Engineer: The target is a nuclear transport factor 2 family protein from Actinomycetota, possibly just one domain: MTTITTAAPDVSSLVQGIEGRDGRAVAAWYAPDATLTVVDRNHPPSQPQVFTGTAQIAALLTDVCSREMTHEVRDLVVTPDRLAFTEHCTYADGTKVLCGTVATLSHGLITQQTALQVWDE

The starting nanobody, numbered sequentially, is: QVQLQESGGGLVQAGGSLRLSCAASGTSISRRRAGWYRQAPGKERELVASISSYGSGHYADSVKGRFTISRDNAKNTVYLQMNSLKPEDTAVYYCAVRDRRLTGPPGLSYYWGQGTQVTVSS

The predicted pose of the binder on its target:
């Protein structure tokens, strides 16, 4: 085991970016070749939705942050190399979405993330 | 395909009431969020009210306490009871039902009705 001196990163700007719908602030947390995988009812485990690299991830975040909805981060867990939380989101029409996410951090940046989501019918 | 037919609009004096109905055909609304939007001349379409598949209502601030959304799944119909109407409620009212042919989660796609005019005179 190598000597570990790194504390868990301060992710407050990530949380503020999510809750404030600031897609650029959120995108800054991703490494240049990061992978974000989304699995839900429309993108099952055998055919997940995959975003690779900052351009694709930034485009997704721009789209999501443009939507008329609120986002609340809950259940936050941070270690030097892992990040997990839930997002409790509500569209302007009252539709609720619950997203659960786990991610790998390297040098304070997200390198791999898996997001699972469900929403109201 | 899916069709939404609004009815119940018309001319009413301020302080009056109207009840809008939206009959759906070509799909069941029992598992779908439904709602009402409105658009006044020169303005953007805005949410008035929506109702979840479980019957939970959500309202724009401008209509809270005056309007009530409801659904009757057996009749495949959504209603909007509008009380204490004001001239600023004048608009075309559109029924909306969530379109499950998704462009992606958690996108908001709706089927739309043709609209019904509500005019509130002072």

How does it sit?

Analyst: Every structure and binding effect here is inferred by computation, not observed. The binder gathers around the target's stretch from Y91 to T95. Binder R33, S50 and Y110 hydrogen-bond to target D93, with framework L47 alongside. Binder H58 bonds to the backbone of target A92, and R33 and R98 to target T95. Binder S53 and R100 engage target E121, while CDR3 reaches target Y91, Q117 and W119.

Engineer: What happens with R98L, R100S and G107L?

Analyst: Computed binding goes down sharply, and the starting design remains the running best. No reliable pose emerges. The CDR3 arginines had supplied a hydrogen bond to target T95 and a salt bridge to target E121. Losing them may matter, as may added bulk near target R67 and Y91.

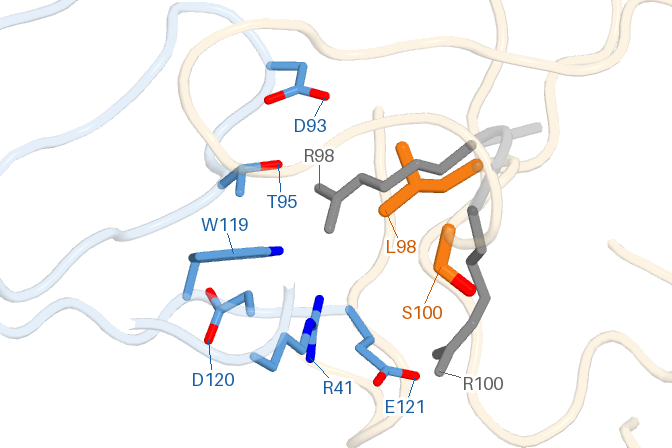
R98L and R100S near target R41, D93, T95 and E121, with old side chains gray, new ones orange and target residues blue. Only one of the repeated predictions is pictured each time, with dashes for its possible hydrogen bonds; the text follows the consensus of the predictions, so the two can differ.

Engineer: And R100Y, L102S and P106S?

Analyst: Predicted affinity is lower, so they are dropped. The placement is uncertain. Tyrosine cannot reproduce the salt bridge to target E121, and serine may loosen CDR3 where proline's backbone bonded to target Y91. Binder L102 only grazed target N42.

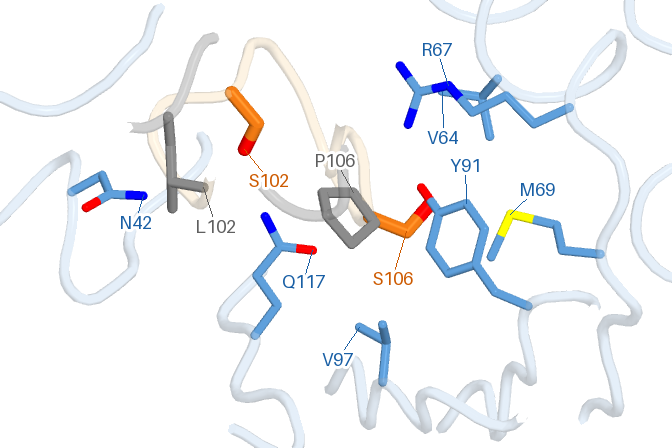
P106S and L102S near target N42, R67, Y91 and V97.

Engineer: What about R33E, L102Q and G107R?

Analyst: This step underperforms badly in silico and is discarded. There is no dependable pose, but CDR1's R33 had bonded to target T95 and the backbone of D93. Glutamate could be repelled by that acidic neighborhood, and the new arginine by target R67.

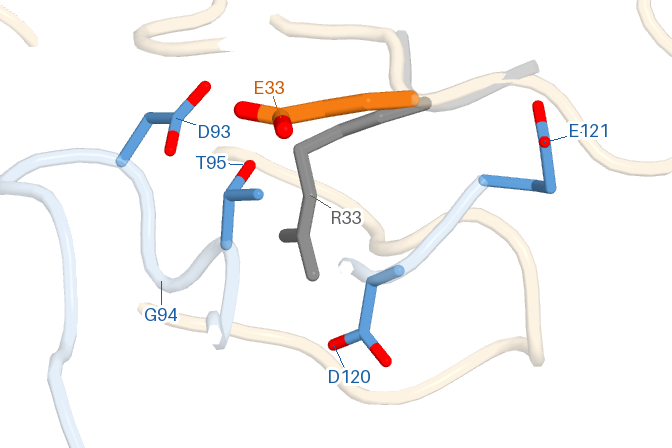
R33E laid onto the earlier pose, beside target D93, T95 and E121.

Engineer: How do T103S, P105A and P106E fare?

Analyst: Predicted binding is improved, making this the running best. The prolines' contacts with target Q117, W119 and Y91 give way to backbone bonds from binder G104 and A105 to target R67. Binder E106 bonds to target H43, and S103 brushes target D40 and N42. Removing the prolines may let CDR3 settle differently, though no replacement is isolated.

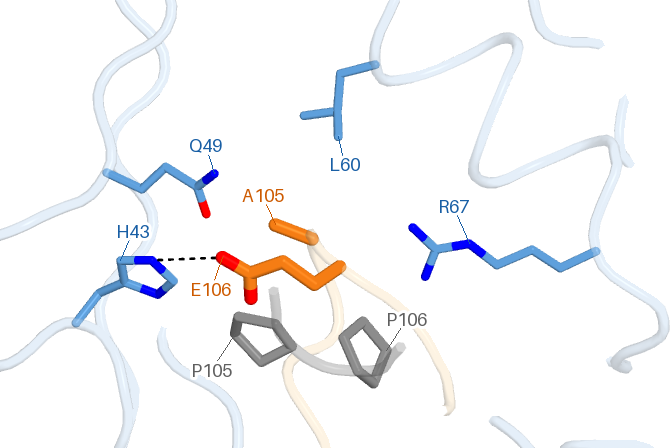
P105A and P106E, with the old binder laid onto the new pose, near target H43, Q49, L60 and R67.

Engineer: What do S50Y, H58N and L108W do?

Analyst: They are expected to hurt considerably and are not kept. The model cannot settle on a pose. In CDR2, S50 bonded to the backbone of target D93, and H58 to that of A92. Binder L108 rested against target Y91. The large new rings may crowd these close contacts.

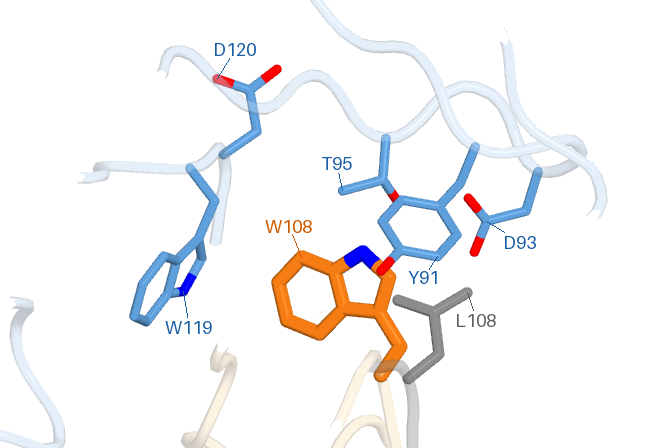
L108W near target Y91, D93, T95 and W119.

Engineer: And S53T, S103L and Y110L?

Analyst: Predicted affinity is much lower, leaving the running best in place. No trustworthy pose results. Leucine cannot make the hydrogen bond from binder Y110 to target D93, and threonine's extra methyl might disturb the fit of binder S53 against target E121.

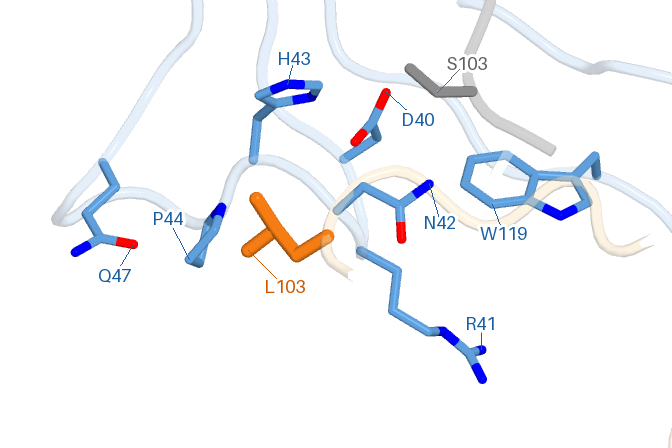
S103L laid onto the earlier pose, near target D40, N42, H43 and W119.

Engineer: What about R33F, S53G and S103T?

Analyst: Computed binding falls steeply, so these are set aside. With the pose unresolved, the cause is a guess. Phenylalanine lacks arginine's donors for target D93 and T95, while glycine removes the side chain beside target E121.

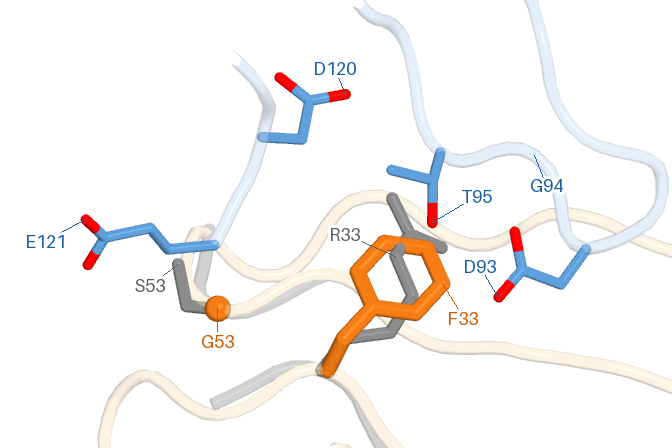
R33F and S53G near target D93, T95 and E121.

Engineer: How about G104I, A105V and L108I?

Analyst: The trio outperforms in silico and becomes the running best. Binder I104 now nestles against target Y91, V97, Q117 and W119, and binder V105 against target V38 and F51. Both retain their backbone bonds to target R67. Binder I108 keeps target Y91 and adds T95. Branched hydrophobic side chains plausibly cover a largely nonpolar strand surface that glycine and alanine left open.

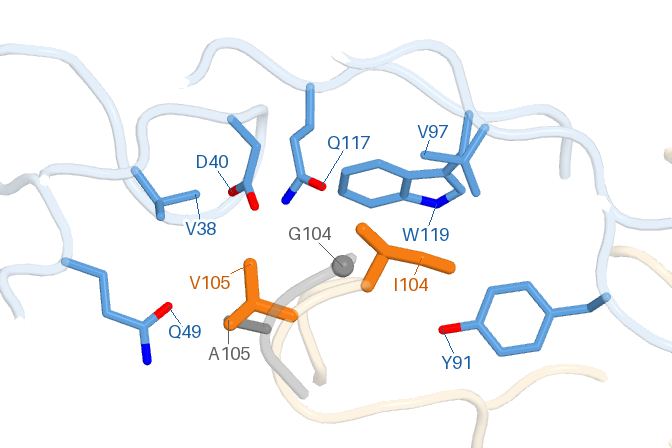
A105V and G104I among target V38, Y91, V97, Q117 and W119.

Engineer: What comes of S52N, H58Q and L102V?

Analyst: Predicted binding is reduced, and the step is dropped. Binder Q58 bonds to the backbone of target G94 instead of A92, losing histidine's packing against D93 and G94. Binder R98 also loses a salt bridge to target D93. These losses may outweigh the new contact from binder V102 to target W119. Binder position 52 still only skims target E121.

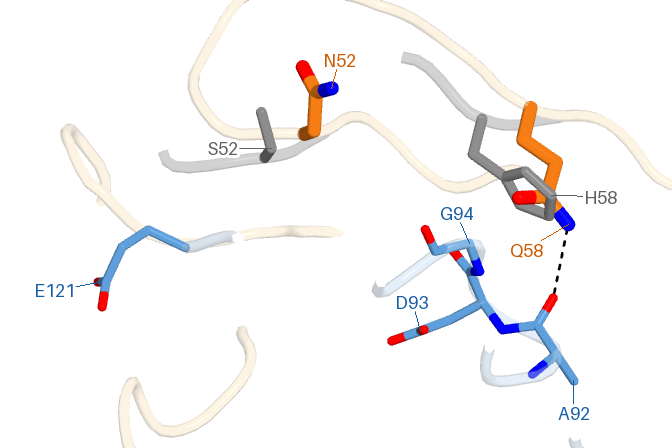
H58Q and S52N near target A92, D93, G94 and E121.

Engineer: And R101Q, S103T and Y110F?

Analyst: Computed binding goes down, so the running best stands. Binder Q101 gains a backbone bond to target N42. However, binder T103 touches target D40 without the hydrogen bond serine had by now formed, and F110 lacks the hydroxyl that bonded to target D93. Those polar contacts may matter, although packing at target Y91 and T95 also thins.

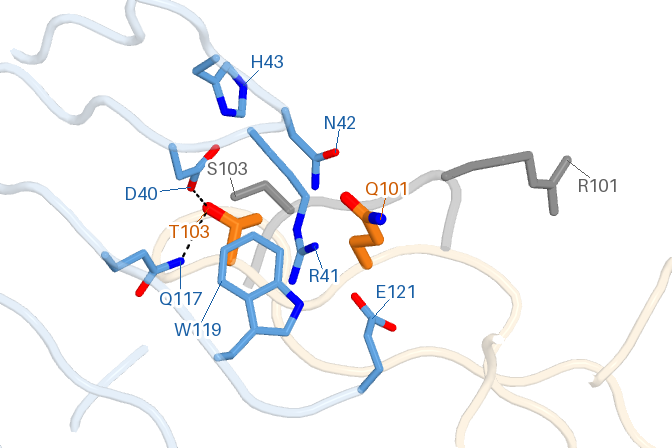
S103T and R101Q near target D40, N42, Q117 and W119.

Engineer: What do S52A, R100N and S103F bring?

Analyst: Predicted affinity is far lower, and none is retained. The pose shifts. Binder F103 reaches target V38, L60 and V64, while binder N100 trades the salt bridge to target E121 for contacts around W119. Binder R33 and S50 lose their bonds to the backbone of target D93. The new ring may find hydrophobic contacts at the expense of that anchor.

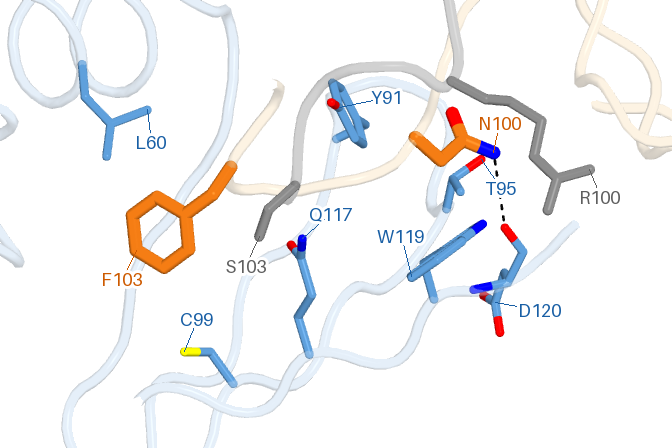
S103F and R100N, with the old binder laid onto the new pose, near target L60, Y91, Q117 and W119.

Engineer: What about S52N, D99N and L102V?

Analyst: They are expected to help, and this becomes the running best. The contacts don't explain why: binder N52 and V102 remain peripheral, N99 has no steady partner, and I104 loses target Q117. Since S52N and L102V also appeared with H58Q, the contrast suggests that keeping binder H58, neutralizing binder D99, or both are favorable.

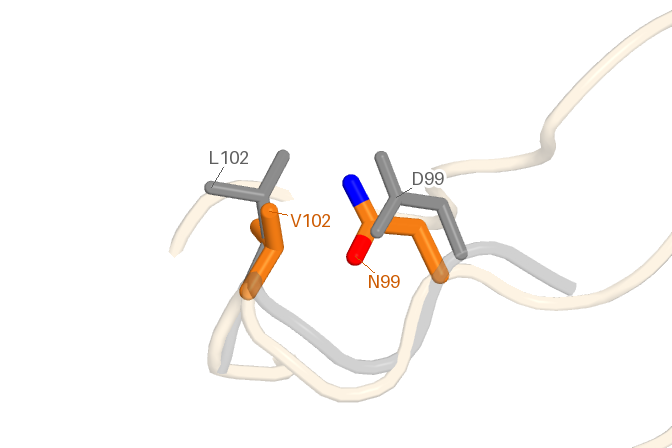
L102V and D99N, with no target residue close enough to be drawn.

Engineer: How do S50N, R100W and V105L fare?

Analyst: Computed binding goes up, and all three join the running best. Binder N50 preserves the bond to the backbone of target D93. Binder L105 extends beyond target V38 to F51 and L60, and I104 gains a backbone bond to target Y91. Binder W100 keeps a backbone bond to target N42 and removes a positive charge near target R41. Fuller packing and less repulsion may offset binder R98 and position 100 losing contact with target E121.

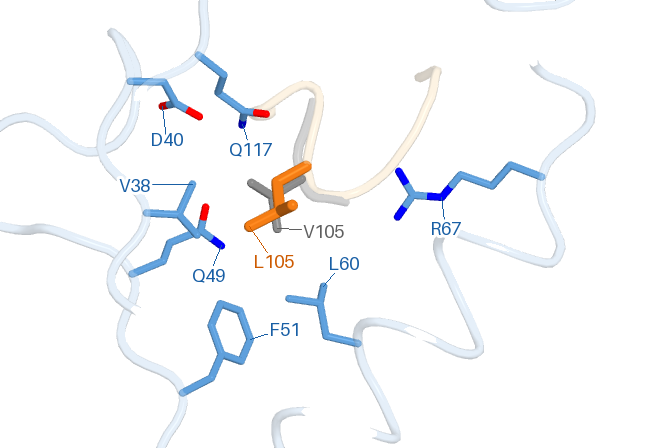
V105L among target V38, F51, L60 and R67.

Engineer: And N50H, G107F and Y110D?

Analyst: Predicted binding is greatly reduced, so they are discarded. No credible pose appears. Binder N50 and Y110 both bonded to target D93, which an aspartate could repel. Phenylalanine may also be too large where glycine lay near target R67 and Y91.

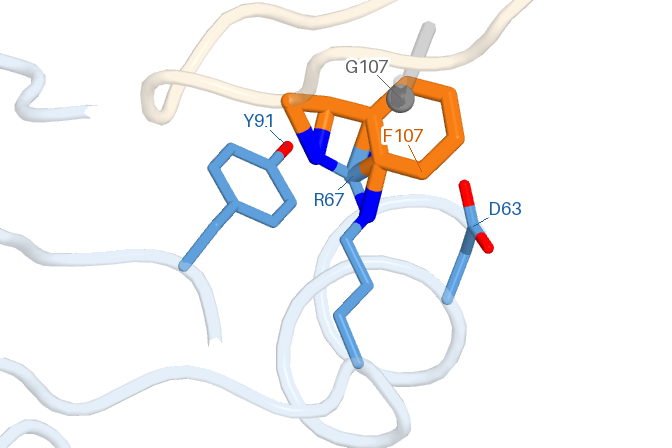
G107F near target D63, R67 and Y91.

Engineer: What about R98E, R101S and L105K?

Analyst: They underperform heavily in silico, and the running best holds. The pose is again uncertain. Glutamate reverses the charge that paired binder R98 with target D93, and lysine puts a charge where leucine met target V38, F51 and L60. Either could be costly; binder R101 had only slight contact with target N42.

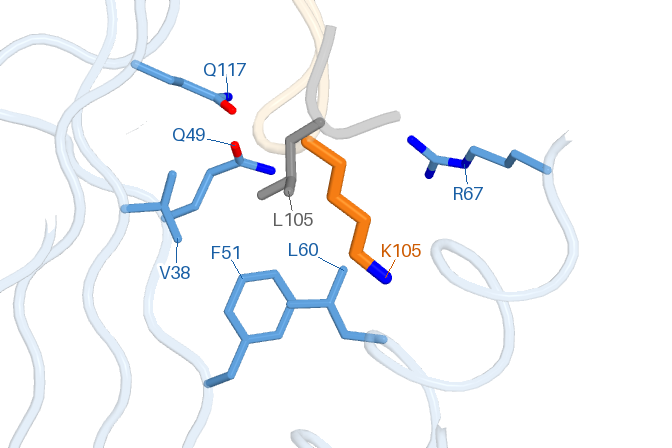
L105K laid onto the earlier pose, near target V38, F51, L60 and R67.

Engineer: Which design comes out best overall?

Analyst: The one carrying S50N, S52N, D99N, R100W, L102V, T103S, G104I, P105L, P106E and L108I. Its predicted affinity is far higher than the start's, and its modelled interface is confident.

Its sequence is: QVQLQESGGGLVQAGGSLRLSCAASGTSISRRRAGWYRQAPGKERELVANINSYGSGHYADSVKGRFTISRDNAKNTVYLQMNSLKPEDTAVYYCAVRNWRVSILEGISYYWGQGTQVTVSS

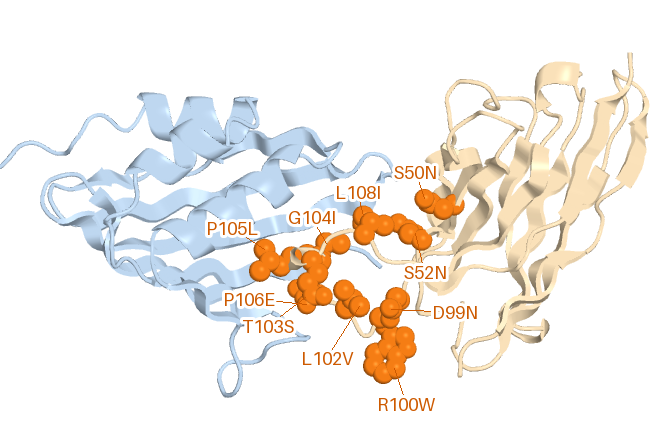
The whole final complex, with the target pale blue, the binder pale orange and side chains that differ from the start as orange spheres.

Engineer: So what does this target want from a binder?

Analyst: The predictions favor a polar anchor beside a hydrophobic patch, though grouped replacements leave individual credit uncertain. Around target A92 to T95, they favor binder R33, R98, H58 and Y110, with a small polar residue at 50. Binder S53 holds target E121, and S103 bonds to target D40 and Q117.

In CDR3, they favor aliphatic side chains: I104 against target Y91, V97 and W119, L105 against target V38, F51 and L60, and I108 against target Y91 and T95. The backbone at binder 104 and 105 should stay able to bond to target R67. Binder 100 need not be positive.

They argue against acidic residues facing target D93, removing its hydrogen-bond partners, charge at binder 105, and bulky replacements at binder 50, 103 or 107.